# Polar and nonpolar recognition at a nanobody site on McrC

The site considered here on the bacterial protein McrC poses a problem of mixed chemistry. Its helical and loop surfaces place acidic and polar groups beside aliphatic and aromatic ones, so a binder must cover nonpolar surface while replacing the hydrogen bonds that polar groups lose with water. Nothing here is measured in the laboratory: all structures and outcomes are computed predictions.

The target sequence is: MTTEEGDLTLSSFIDDMRMHKLFEKFILEFYKKEYPQIKVHSPRIDWALDDSNAIMLPVMQSDITLTKGNQTLIIDAKYYSRILQGYRSHSSLRSGHLYQIFTYVKNKSLEFKETQQQVSGMLLYAKTTEELQPDIVYGMSGNKIGIKSLDLNQEFPYIVNQLHTIVAEHFPLY

The starting nanobody is: DVQLQESGGGLVQAGGSLRLSCAASGSVSSFPAMGWWRQAPGKEREFVARIINNGKIDLADSVKGRFTISIDSAENTLALQMNRLKPEDTAVYYCFAFRGRDYWGQGTQVTVSS

Backbone model:
């Protein structure tokens, strides 16, 4: 139990963390390469403070941010291990994920209040073998927050087409 | 290498109908989005309709309720059913397909007489 099962469990956890980082980086670099006409980056997001007191506030940084014209889409990419994938997302969205993307969108939207920039958020989940995930958009305090899944259990061209579809859907005059 | 070919254009009386088709050199369902733009004489090209491979449809306000866009899987074509045509619908209609960039057909003329 201790060495081999513990080592396999730790190795699976490390592999899942590496896959999460690779998933984020793949999406970011794909959009940078394929869409030179879109501003694609991973910026820090400032807290919209009334009193300028940032002491002990954590750094906010988006995984992927796409901006074209007056539209900005903040994507927070979520990759789950086999253990994590069959776990919390079956019956409701995870509150921590929603809190994070809402916070990012709201603070970024306040940064743009004078420019008429429309800021939206997306939780983009990686799933490999599971049944269809919710594909839903919420309106939250004047901003759209979308939930989408990227089906990795497909040949590579079809995986890539799903990423193109996100752009097509969000930037409609493309 | 994507090639698009429109067909089905022509002359029709106001109030009539036309069905445009667009054939693609690959599977039409493989594109993240396909659709139609049009260009009337002396005007800039304008958006008409598009369909996303997740089923979402966007229509220009000027054609809502009159035009229907669809994928015909059996024929491997994108279709635009145009009903209750008006003289202002007179234009060259261009098929487009999107996958990272736009691909365009050569266009088909639609003329609506009064």

Residues are numbered sequentially along each chain, without an antibody numbering scheme. Initially, the nanobody's CDR1 lies against the target helix at N161, H164 and T165, while CDR2 meets target T165, A168 and E169, and CDR3 reaches target Y35, H164 and A168. Each candidate mutates the best nanobody so far, called the working design, and is compared with it.

## 1. R50K/I52V

The R50K/I52V candidate is predicted to be beneficial for binding. In CDR2, K50 retains arginine's hydrogen bond to the backbone of target A168 and also packs against target L173, while V52 rests on target E169 as isoleucine does. Elsewhere, binder K56 gains a salt bridge to E169, and binder R99 and G100 lose their packing and hydrogen bond, respectively, with target H164.

Lysine may suit this spot by combining a terminal hydrogen-bond donor with a slender nonpolar stem, although the two mutations cannot be credited separately. Both enter the working design.

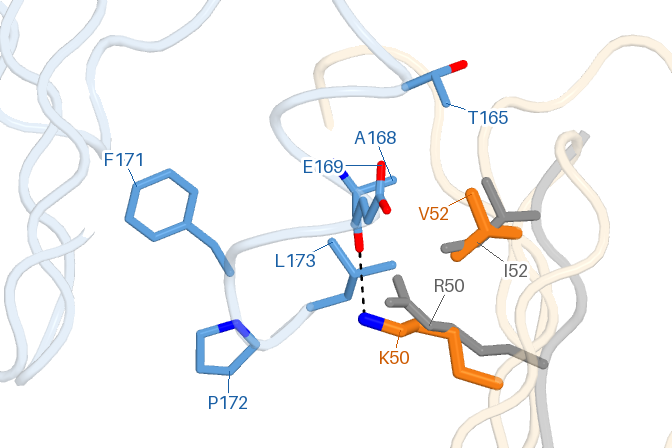
R50K/I52V, with old side chains in gray, new ones in orange and target residues, including A168, E169 and L173, in blue. Each close-up shows one of several predicted models, with close polar atoms joined by dashes; the description keeps to bonds found in a majority of the models.

## 2. N53S

N53S merits attention because it leaves predicted binding about the same. Serine preserves this CDR2 position's hydrogen bond to target T165 but gives up asparagine's packing there. Binder K56 also trades its salt bridge with target E169 for a bond to that residue's backbone. A small polar group appears sufficient at position 53, but the working design keeps asparagine.

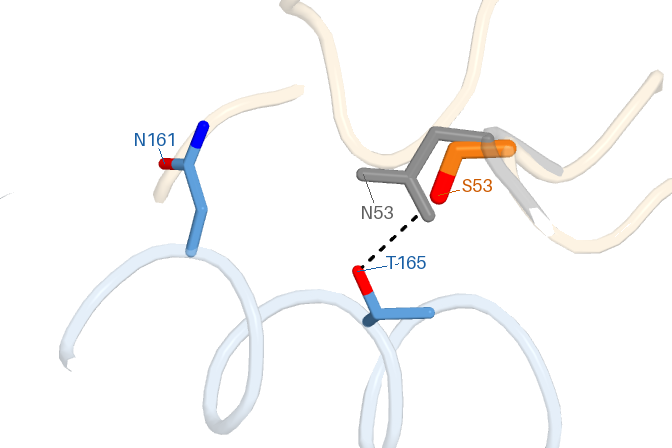
N53S beside target N161 and T165.

## 3. G100H

The G100H candidate is expected to bind more weakly than the working design. Glycine in CDR3 only grazes target E34, Y35, Q37 and H164, whereas histidine packs against Y35 and H164 and makes a backbone hydrogen bond to Q37. These added contacts do not explain the loss. The loop may need a conformation that glycine adopts more easily, and G100 stays.

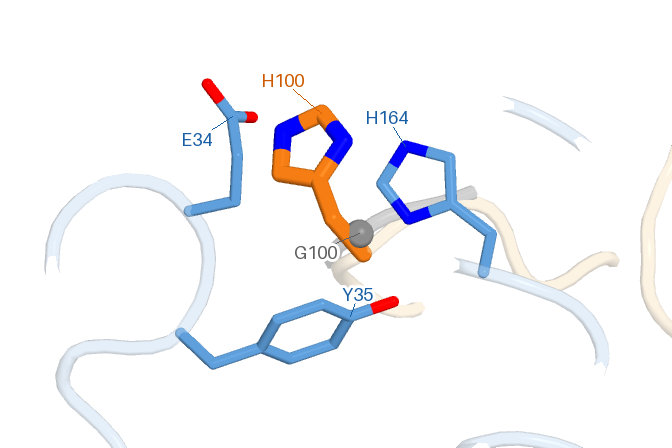
G100H with target E34, Y35 and H164.

## 4. K56I

In the K56I candidate, the modelled hold on the target is essentially unchanged. Lysine in CDR2 both packs against target E169 and forms a salt bridge with it; isoleucine keeps only the packing. The ion pair therefore seems to contribute little, perhaps because water competes well for both charges. The mutation is not carried forward.

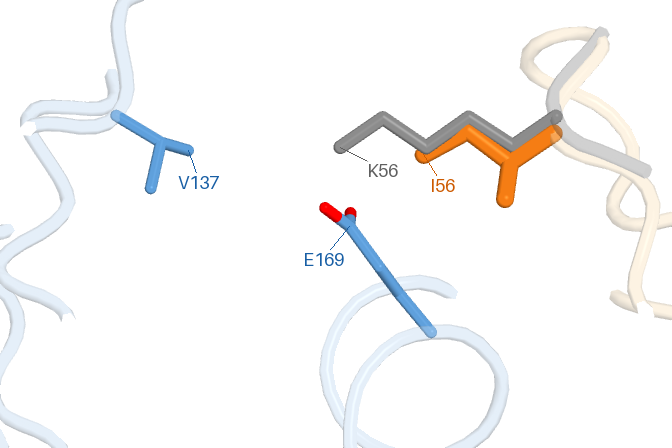
K56I near target V137 and E169.

## 5. A33Y/F98L

According to the prediction, A33Y/F98L greatly decreases binding. In CDR1, an alanine that scarcely reaches target A168 and L173 becomes a tyrosine that packs on A168 and P172 and hydrogen-bonds to the P172 backbone. In CDR3, leucine retains phenylalanine's contact with target Y35 but loses A168 and L173. Binder S30 and P32 also lose their interactions with target N161, and binder K50 its packing on L173.

The added bulk may displace the nanobody, the smaller leucine may leave a gap, or both. Neither mutation is retained.

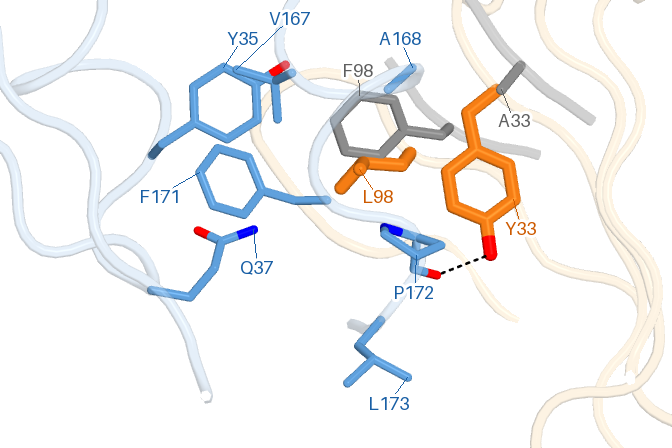
A33Y/F98L with target Y35, A168, P172 and L173.

## 6. K50D/V52I

For K50D/V52I, the computed verdict is strongly detrimental. The working design's K50 bonds to the backbone of target A168 and packs on L173, and its V52 lies against target E169. The candidate has no reliable pose, so its contacts cannot be described.

Aspartate is the likelier cause, since isoleucine is accommodated in the starting design. A short carboxylate cannot donate a hydrogen bond to a backbone carbonyl and may be repelled by E169. The pair is set aside.

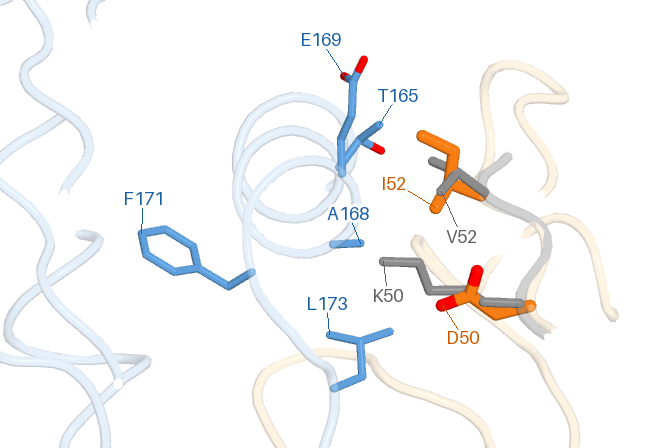
K50D/V52I laid onto the working design's pose, near target A168, E169 and L173.

## 7. F96L

F96L merits attention because it improves predicted binding. Both residues pack against target L173 from the base of CDR3, but with leucine present, the binder's framework W37 packs there too. Binder K56 exchanges its salt bridge with target E169 for a bond to the E169 backbone. The smaller, still hydrophobic side chain plausibly lets L173 settle closer to the framework. F96L joins the working design.

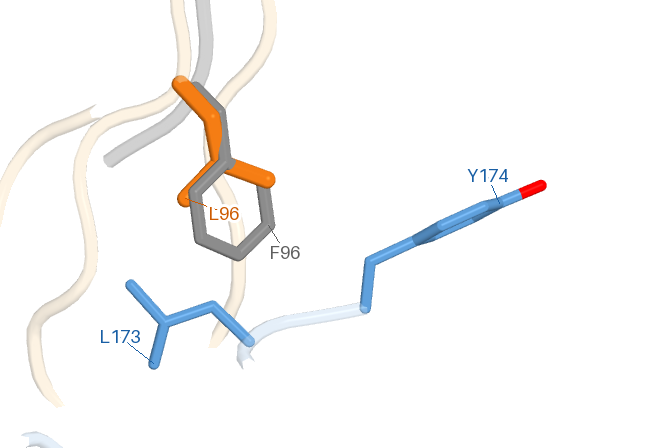
F96L beside target L173 and Y174.

## 8. N54K/F98Y

The N54K/F98Y candidate is expected to bind far more weakly than the working design. Before mutation, N54 in CDR2 hydrogen-bonds to target E169, and F98 in CDR3 packs among target Y35, H164, A168 and L173. Afterwards, no dependable pose emerges. Lysine may be too long to reproduce the asparagine bond, or the tyrosine hydroxyl may fit poorly in a largely nonpolar setting. The effects cannot be separated, and neither mutation is kept.

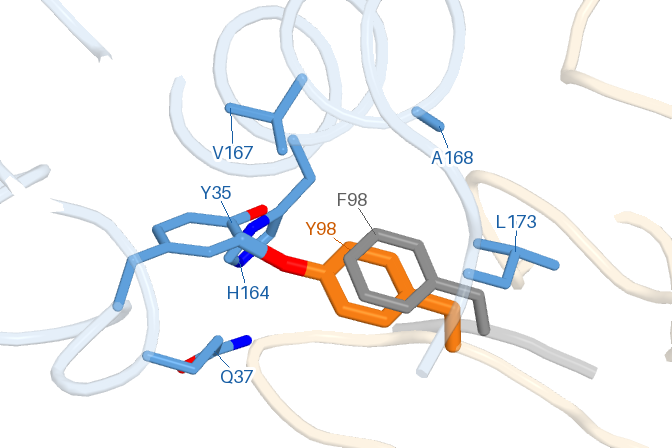
F98Y, one mutation of the pair, among target Y35, H164, A168 and L173.

## 9. K50N

In the K50N candidate, the modelled hold on the target is much weaker. Asparagine loses lysine's bond to the backbone of target A168 and only brushes L173. Binder F47 gains packing on target Y174, but binder W37 loses L173, W104 loses Y174, and K56 loses its bond to the target's E169 backbone.

Asparagine can donate hydrogen bonds, so the deficit probably lies in reach, charge or nonpolar surface. This isolated mutation shows the importance of K50, which stays.

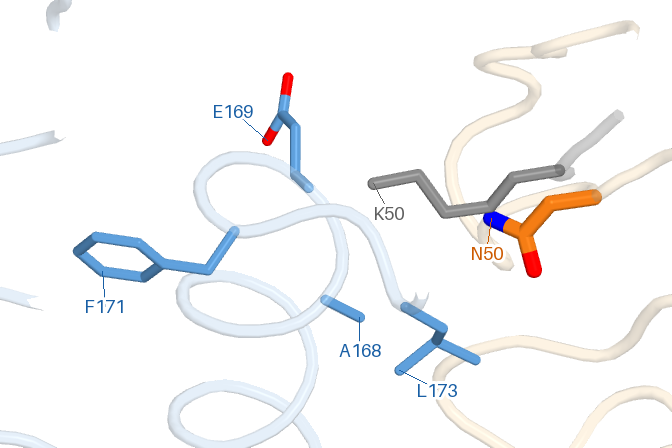
K50N with target A168, E169, F171 and L173.

## 10. P32S/R99I

According to the prediction, P32S/R99I decreases binding. Proline in CDR1 packs on target N161, H164 and T165; serine hydrogen-bonds to N161 and retains packing only on H164. Position 99 in CDR3 remains peripheral, with arginine skimming N161 and isoleucine skimming N161 and H164. Binder S30 loses its backbone bond to N161, and K56 its bond to the target's E169 backbone. The contacts point toward the proline replacement without isolating it, and the working design is unchanged.

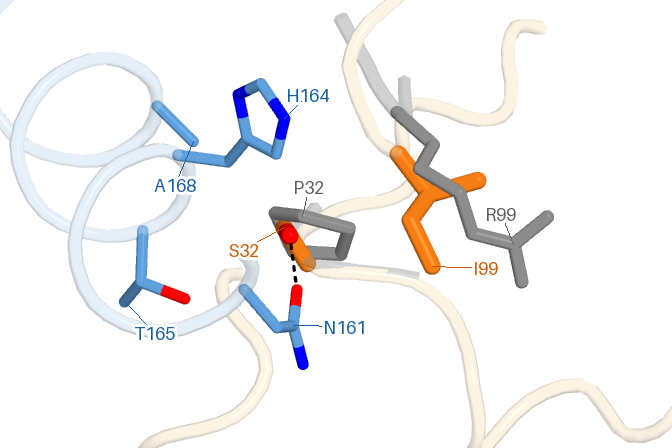
P32S/R99I near target N161, H164 and T165.

## 11. P32Q

For P32Q, the computed verdict is strongly detrimental. Glutamine keeps proline's packing on target H164 and T165 and replaces its packing on N161 with a hydrogen bond. The backbone bond from binder S30 to N161 again disappears. Proline may supply a compact fit and a restrained CDR1 shape for which a new hydrogen bond is poor compensation. P32 is retained.

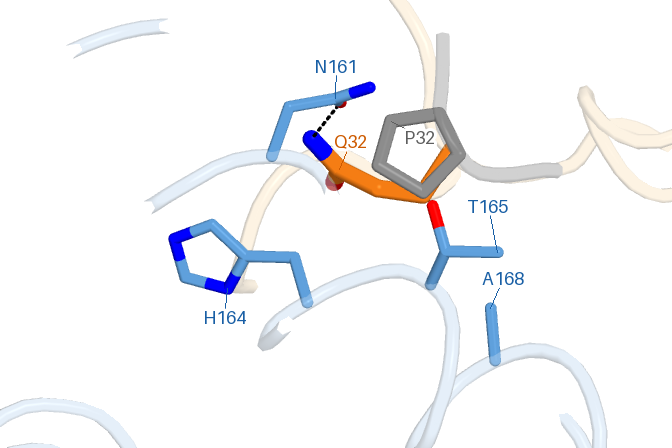
P32Q against target N161, H164 and T165.

## 12. L96S

L96S merits attention because it impairs predicted binding. Leucine packs on target L173, whereas serine makes no persistent contact with the target. Taken with F96L, this suggests an optimum in size and hydrophobicity: phenylalanine is somewhat bulky, and serine too small and polar. Leucine remains.

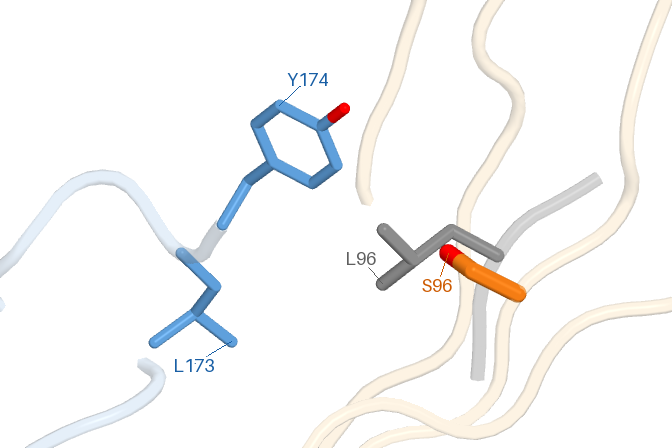
L96S beside target L173 and Y174.

## 13. V52R

The V52R candidate is expected to bind far more weakly than the working design. Valine packs against target E169, but the arginine candidate yields no trustworthy pose. Although a positive charge might seem suited to a neighboring glutamate, this position probably has room only for a compact side chain. V52 stays.

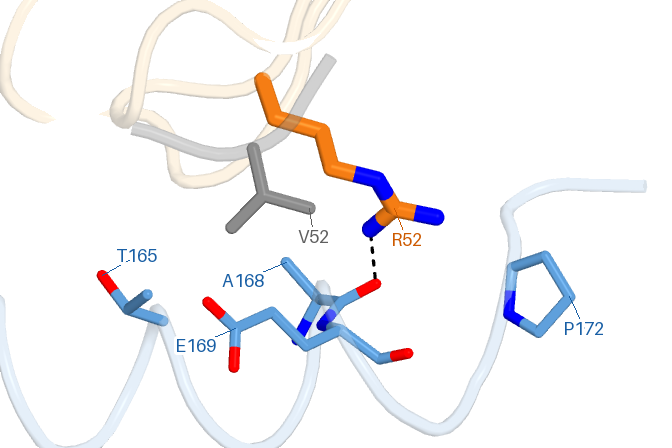
V52R near target T165, A168, E169 and P172.

## 14. P32A/K50R

In the P32A/K50R candidate, the modelled hold on the target is much weaker. Alanine keeps the packing on target H164 and T165 but meets N161 through a backbone hydrogen bond instead. Arginine bonds to the backbones of target A168 and F171 while losing lysine's packing on L173. Binder V52 gains contact with A168, but L96 loses L173 and W104 loses target Y174.

Arginine's broad head may disturb the packing around L173, and alanine may loosen CDR1. Their shares are unresolved, and neither is adopted.

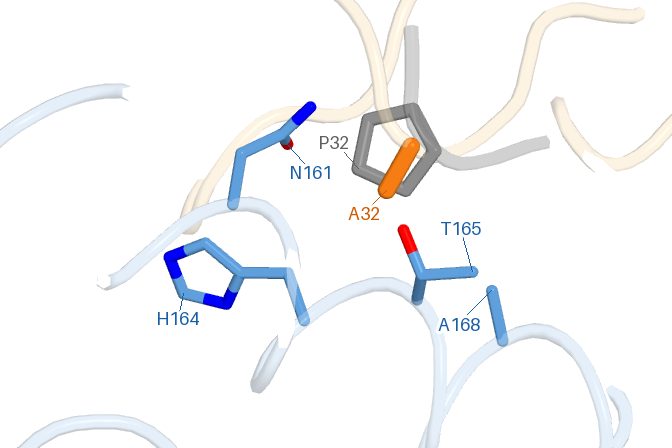
P32A, one mutation of the pair, with target N161, H164 and T165.

## 15. D102P

According to the prediction, D102P increases binding. This CDR3 position is marginal in both forms: aspartate grazes target Y174 and proline grazes L173. Elsewhere, binder A33 gains packing on L173 and G100 a backbone hydrogen bond to target Q37, while binder K56 loses its bond to the target's E169 backbone. The benefit seems indirect, perhaps arising from a stiffer loop or the removal of charge beside nonpolar surface. The mutation is carried forward.

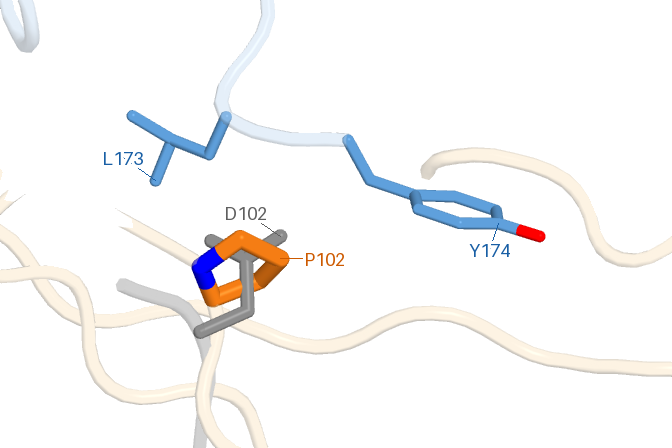
D102P near target L173 and Y174.

## Requirements of the site

The best design overall carries R50K/I52V/F96L/D102P. It has a confidently modelled interface and is predicted to bind far better than the starting nanobody.

Its sequence is: DVQLQESGGGLVQAGGSLRLSCAASGSVSSFPAMGWWRQAPGKEREFVAKIVNNGKIDLADSVKGRFTISIDSAENTLALQMNRLKPEDTAVYYCLAFRGRPYWGQGTQVTVSS

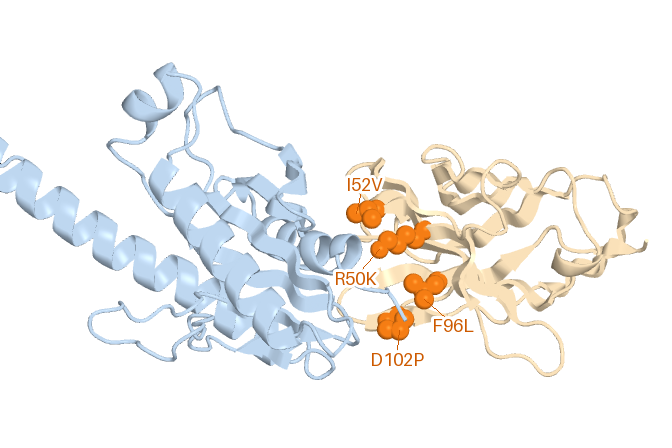
The final complex, with the target in pale blue, the binder in pale orange and side chains that differ from the start as orange spheres.

The predictions favor a nonpolar enclosure for target L173, built from binder A33, W37, L96, F98 and the stem of K50, with W37 and W104 covering target Y174. Position 96 is best served by a medium-sized aliphatic residue, and position 50 by lysine, which also reaches the backbone of target A168 and F171. F98 spans target Y35, V167, A168 and L173, although its replacements fare poorly only in pairs and are not tested alone.

Along the target helix, the predictions favor proline at binder position 32, a small polar residue at 53 facing T165, and compact valine at 52 against E169, beside the hydrogen bond from binder N54. The charge at 56 appears dispensable. In CDR3, they favor glycine at 100 and proline at 102. They disfavor short polar or acidic residues at 50, arginine at 52, serine at 96, and exchanging P32 or G100 for side chains that offer extra contacts at the possible expense of loop shape.